# Side-chain swaps in a minibinder against a Paenibacillus SRPBCC protein

The binder covered a largely hydrophobic helical stretch of an SRPBCC family protein from Paenibacillus, along with neighbouring strand and loop residues. It was a 74-residue minibinder that presented two helices to this surface.

Target sequence: MNISISIDIAAPKEMVFESYIRDSYVMEWSEFVVEYKFKEEEDRECIKRGVTYTRAEEYLGRFVDIQSEIMEYEPNRRVTVKGACEDWEVWTNFQLEQHEPGVMRVTLTHTREVVALWDRISSLVTRWVLRKQLKQELTRLKAFVERRYQNSLKPPEVPEPVEQAESGED

Starting binder: MTREELDRLEREVKRGYVRLLWELLAFADQDRADAIARGESTDDADAEGAAIKKVLDDQYDAAMAEIERLKAAV

In silico complex, binder last:
């Protein structure tokens, strides 16, 4: 089963790619991702083909540990991750292309090996659910990256003075 | 197929149905909530959720009927 969803993000390609690849950012925008566990902590800062990690997700009150491996990595352009757990294996391709000046197009392609018989029988419903999930996550990524970008264009704000006393009186 | 194989298949179908139903209802509820937050009617979200649920239920009923037919032939 193969699902592909695209979204346009008004931000520089480096900012978009970093927000997708860095676990600290992913945990801010993703609804489901709870934690990345790297075997070697230096891998967290040196993502490349062959790096592995466990990605912990919480979905509908259940926790899932997804054994993840970087299968393809091209900085600021594409990354492919193989994720596996007991019941399934999925390949997620993230591809970043310039759509217009100042606008990047993100395409996520989700390729799932369907092993369970029921999932093959109900593939239309499974696709509907997966499309909803991917669209929601891309929308969150878009909102996060565009906010980061717009904030990066602002002058540093002067901290507001701390209020010295509550004004409970009229 | 043996009775044991049919029992295992039946359990797999029931488990898969419950998982997909739970996911489907969660996203349908989210679509409904999003419409409410925008001050919009929920009619389109409710209709879509009902249509996709009908597809799931029809597929489940067909699968269970086939398993029952095969059990009767054992």
């Amino acid at each position: 089963m193969n699902i592909s969803i695209s979204i346009d993000i008004a931000a520089p390609k480096e900012m978009v790619f970093e927000s997708y690849i860095r676990d600290s950012y992913v945990m801010e925008w993703s609804e489901f991702v709870v934690e990345y566990k790297f075997k070697e902590e230096e891998d967290r800062e040196c993502i490349k083909r062959g790096v592995t990690y466990t990605r912990a997700e919480e979905y509908l009150g259940r926790f899932v540990d997804i054994q993840s491996e970087i299968m393809e990595y091209e900085p600021n352009r594409r990354v492919t991750v193989k994720g596996a757990c007991e019941d399934w294996e999925v390949w997620t391709n993230f591809q970043l292309e310039q759509h217009e000046p100042g606008v990047m197009r993100v395409t996520l392609t989700h390729t799932r090996e369907v092993v369970a018989l029921w999932d093959r029988i109900s593939s239309l419903v499974t696709r509907w659910v997966l499309r909803k999930q991917l669209k929601q996550e891309l929308t969150r990524l878009k909102a996060f990256v565009e906010r980061r970008y717009q904030n990066s264009l602002k002058p540093p704000e002067v901290p507001e003075p701390v209020e010295q006393a509550e004004s409970g009186e009229d | 197929m043996t009775r044991e194989e049919l029992d295992r298949l039946e359990r797999e179908v029931k488990r898969g149905y419950v998982r997909l139903l739970w996911e489907l209802l969660a996203f349908a509820d989210q679509d409904r909530a999003d419409a409410i937050a925008r001050g919009e009617s929920t009619d389109d979200a409710d209709a879509e959720g009902a249509a996709i649920k009908k597809v799931l239920d029809d597929q489940y009923d067909a699968a269970m009927a086939e398993i029952e037919r095969l059990k009767a032939a054992v």

Target residues L117 through Q136 supplied the helical part of the site, with Y59, L60 and R62 alongside. Every structure and outcome here came from computation, with no assay behind it. Each variant was built on the current lead, the best design up to that point, and compared with it. All swaps refer to the binder.

## 1. L20A

By the model, L20A in helix 1 made the binder less likely to bind. Leucine had rested against target T126, whereas alanine touched target W118, and binder R19 lost its salt bridge to target D119. A lone methyl group probably left too much space against the target helix, and the starting design remained the lead.

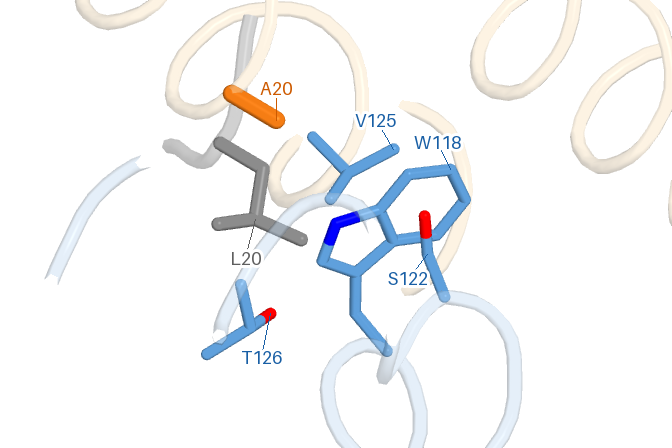
L20A near target W118, S122, V125 and T126, with the old side chain in gray, the new one in orange and target residues in blue. In every panel, a dashed line is a polar contact in that particular model; the discussion ignores those that don't recur across predictions.

## 2. E12D+L24Y

This pair of helix 1 swaps was predicted to diminish binding sharply. Binder E12 had only grazed target W118, and L24 had lightly brushed target V125, W128 and V129. The variant could not be placed reliably, so its contacts were unknown. Tyrosine may have been too bulky, but the shortened acid could also have contributed.

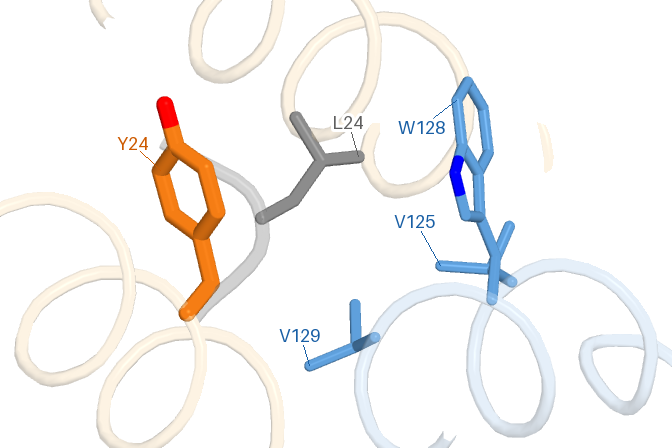
L24Y with target V125, W128 and V129.

## 3. G16W

Putting tryptophan at position 16 of helix 1 was predicted to be very harmful. Glycine had made a backbone hydrogen bond to target W118. Tryptophan leaned on W118 instead, while binder Y17 lost that contact and the salt bridges from binder R19 and E48 disappeared. Having no side chain probably let glycine bring the helix close to the target.

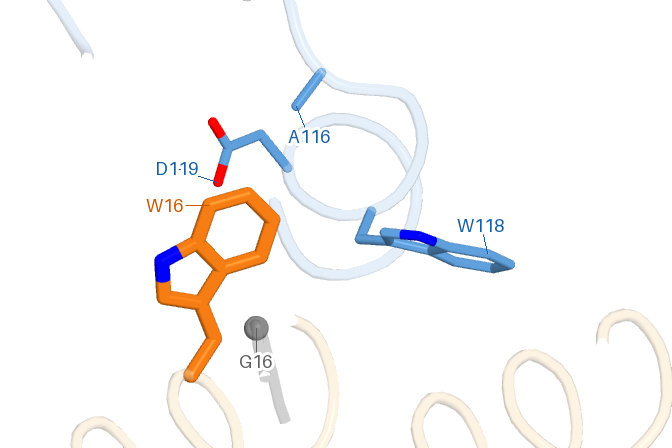
G16W beside target A116, W118 and D119.

## 4. L24H

L24H, in helix 1, left the binder much less likely to bind, by the model. Histidine traded leucine's light hydrophobic contacts for a faint one with target Q133. The pose shifted: some contacts formed elsewhere, but binder G16 lost its hydrogen bond and E23 left target L60 and V129. Together with the tyrosine variant, this suggested that a polar ring fitted poorly here.

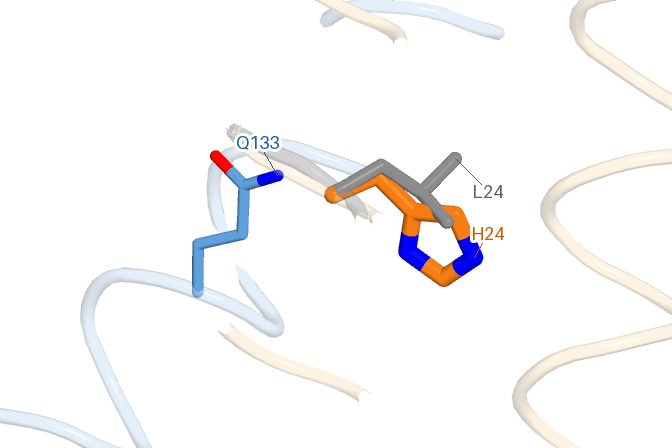
L24H and target Q133, with the old binder laid onto the new pose.

## 5. R15E+I52V

R15E in helix 1 plus I52V in helix 2 was predicted to be harmless, though no improvement. Arginine had hardly reached target D87, and glutamate found no stable partner. Valine kept isoleucine's contacts with target V125 and W128, so the missing carbon apparently mattered little. The lead did not change.

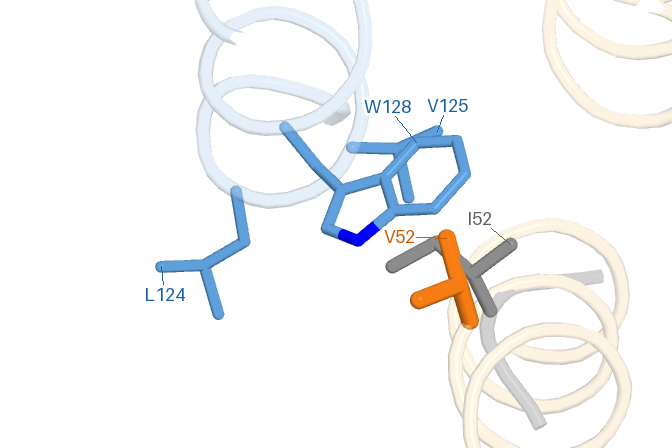
I52V against target L124, V125 and W128.

## 6. E23V+L56F

Predicted binding fell steeply with E23V in helix 1 and L56F in helix 2. Glutamate had stretched along target Y59, L60 and V129, while leucine had sat against target W118 and V125. The model found no trustworthy arrangement afterwards. Valine may have been too short or phenylalanine too large, and the pairing could not distinguish these explanations.

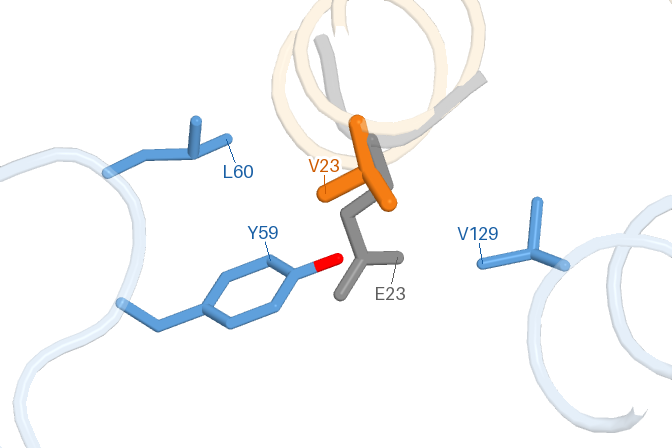
E23V near target Y59, L60 and V129.

## 7. V55I

V55I in helix 2 made little difference to predicted binding and was not kept. Both side chains touched target V125, although binder W22 lost contact with target L60 in the variant. Either branched hydrophobic residue seemed adequate.

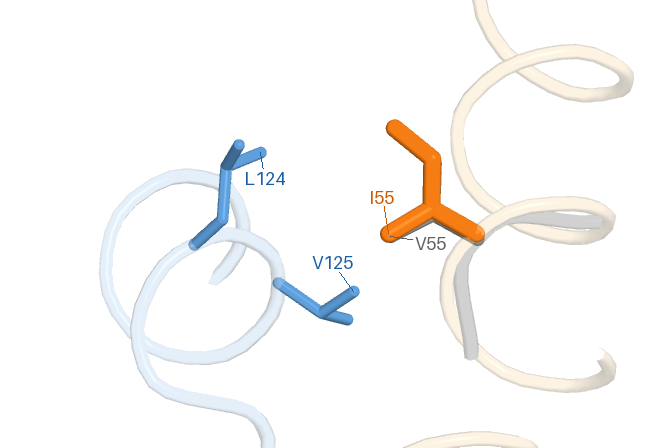
V55I next to target L124 and V125.

## 8. F27Y+E48R

Combining F27Y in helix 1 with E48R in helix 2 was predicted to do major harm. Phenylalanine had nestled among target W128, V129, K132 and Q133. Glutamate had hydrogen-bonded to W128 and formed a salt bridge with K132. No dependable pose emerged for the variant. Arginine could have repelled K132, and tyrosine's hydroxyl could have crowded its site, but neither swap was tried alone.

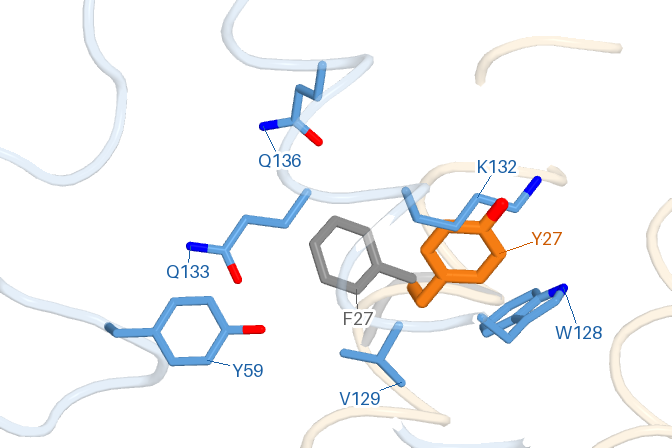
F27Y among target Y59, W128, V129, K132, Q133 and Q136, with the variant laid onto the earlier design's pose.

## 9. W22K+Q59N

W22K in helix 1 and Q59N in helix 2 together were predicted to boost binding, and the variant became the current lead. Lysine only skimmed target L60, where tryptophan had rested. Glutamine had contacted target I121 and S122 and hydrogen-bonded to the I121 backbone, whereas the shorter asparagine lay against target W118. These contacts did not explain the gain, and neither swap could be credited separately.

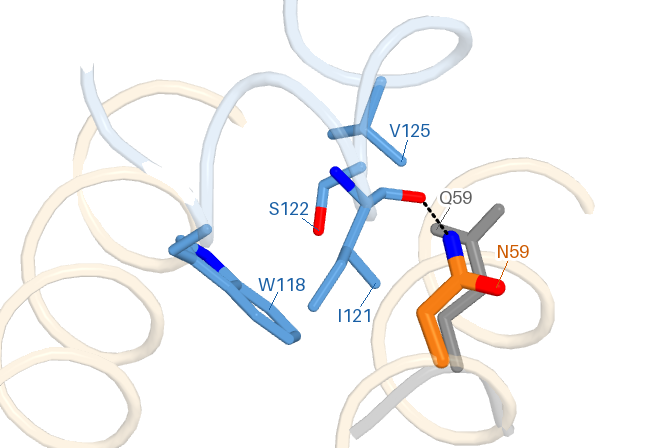
Q59N with target W118, I121, S122 and V125.

## 10. V13Y+R19T

By the model, this helix 1 variant was far less likely to bind than the new lead. Valine had touched target W118. Arginine had formed a salt bridge with target D119 while lying against the like-charged target R62. The resulting pose was too uncertain to interpret. Crowding at W118 and loss of the salt bridge were both plausible causes.

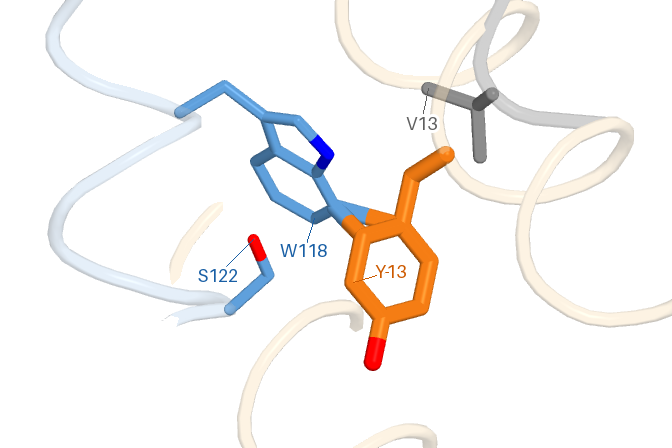
V13Y near target W118 and S122.

## 11. E23Q+N59H

E23Q in helix 1 with N59H in helix 2 came out neutral for predicted binding and was set aside. Glutamine kept glutamate's contact with target V129 but not with target Y59. Histidine left target W118 and hydrogen-bonded to target S122 and the I121 backbone, while binder E48 lost its salt bridge. Gains and losses may have cancelled, but a charge at position 23 did not appear essential.

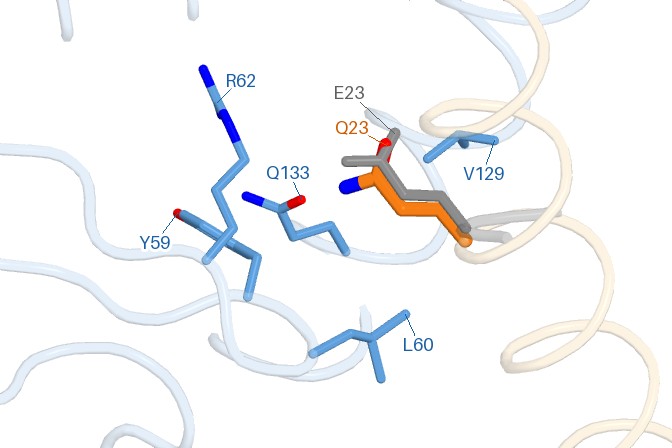
E23Q among target Y59, L60, R62, V129 and Q133.

## 12. E12A+R19E

The helix 1 swaps E12A+R19E were predicted to be harmful. Alanine lacked the hydrogen bond that E12 had made to the backbone of target L117 in the lead. At position 19, glutamate formed a salt bridge with target R62, replacing arginine's bridge to target D119. Relieving the like-charge pairing was thus not enough, though either swap could have caused the drop.

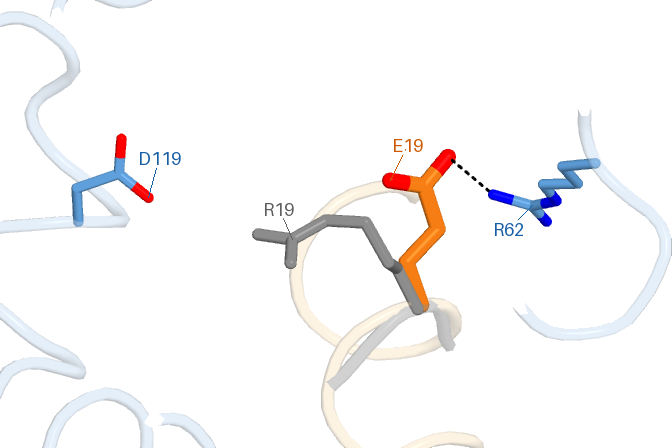
R19E with target R62 and D119.

## 13. A26H

A26H in helix 1 was predicted to be helpful and was carried forward alongside W22K+Q59N. Alanine had touched target L60. Histidine kept that contact and added a hydrogen bond to target E31, and binder E23 gained one to target Y59. Reaching this acidic loop residue probably outweighed the losses, which included the E12 hydrogen bond and the R19 salt bridge.

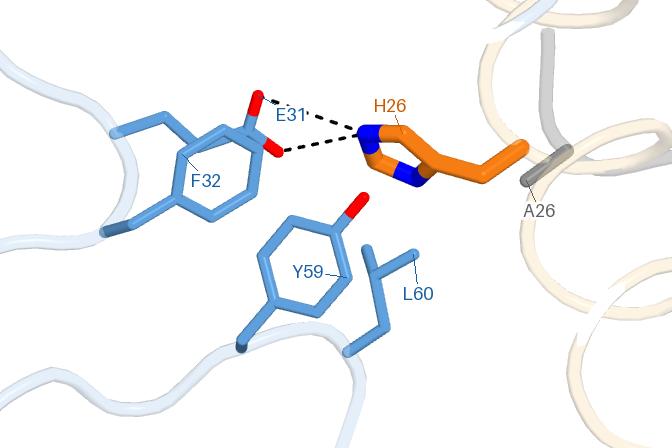
A26H beside target E31, F32, Y59 and L60.

## 14. H26V

Replacing that helix 1 histidine with valine diminished predicted binding, so histidine stayed. Valine could not hydrogen-bond to target E31 and scarcely met target L60. Binder K22 also lost a hydrogen bond to the L60 backbone, and F27 left target F32. Like the alanine comparison, this pointed to the value of histidine's reach and polarity.

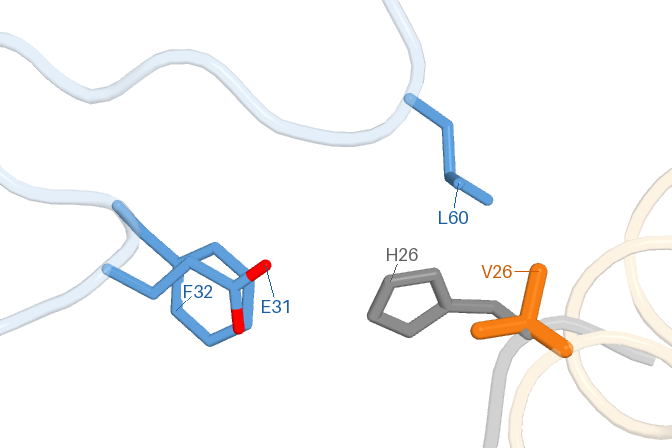
H26V near target E31, F32 and L60.

## 15. Q30M

The model judged Q30M in helix 1 about as likely to bind as the lead, and it was not adopted. Methionine lay against target Q136 as glutamine had, suggesting that the amide was dispensable. Elsewhere, binder R15 gained a salt bridge to target D87 and F27 lost contact with Q136.

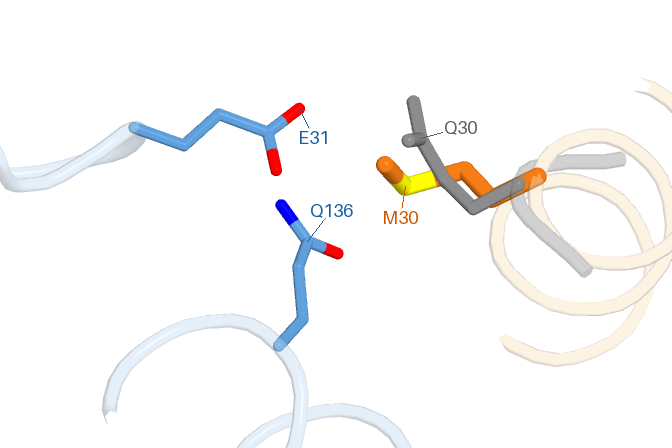
Q30M with target E31 and Q136.

## 16. L20M

L20M in helix 1 was predicted to be harmless but brought no gain. In the lead, leucine touched target V125 and V129. Methionine spread across target W118, D119, S122 and V125, and binder R19 regained its salt bridge while E23 lost its hydrogen bond. Unlike alanine, methionine presumably had enough bulk to fill the space.

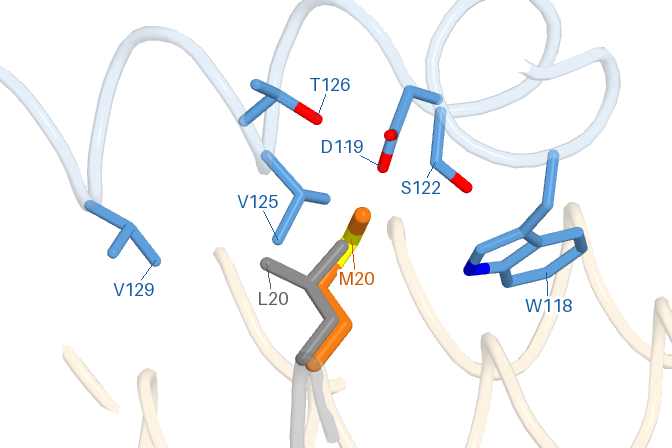
L20M among target W118, D119, S122, V125, T126 and V129.

## What this target wants from a binder

The best design carried W22K+A26H+Q59N. By the model, it was far more likely to bind than the starting design, and its interface was predicted with confidence.

Final binder: MTREELDRLEREVKRGYVRLLKELLHFADQDRADAIARGESTDDADAEGAAIKKVLDDNYDAAMAEIERLKAAV

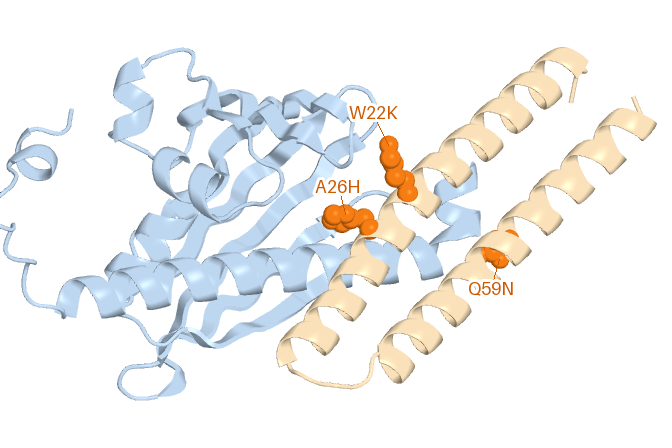
The whole final complex, with the target in pale blue, the binder in pale orange and side chains that differ from the start as orange spheres.

The predictions favored close hydrophobic coverage of the target's helical stretch. Binder V13, Y17, L56 and Y60 surrounded target W118, with G16 allowing a backbone hydrogen bond. Position 20 suited leucine or methionine, and positions 52 and 55 accepted valine or isoleucine against target V125. Binder F27 lay against target W128, V129 and K132, while the acidic D31 and E48 paired with K132.

Around that core, the model preferred polar side chains: histidine at 26 reaching target E31, and the combination of lysine at 22 near target L60 with asparagine at 59 near target I121. Position 23 appeared to accept glutamate or glutamine.

The clearest things to avoid were bulk at 16, a tiny side chain at 20, a polar ring at 24 and valine in place of H26. Larger aromatics at 13, 27 or 56, valine at 23, a positive charge at 48 and replacements of E12 or R19 were also suspect, although their predicted harm appeared only in paired swaps.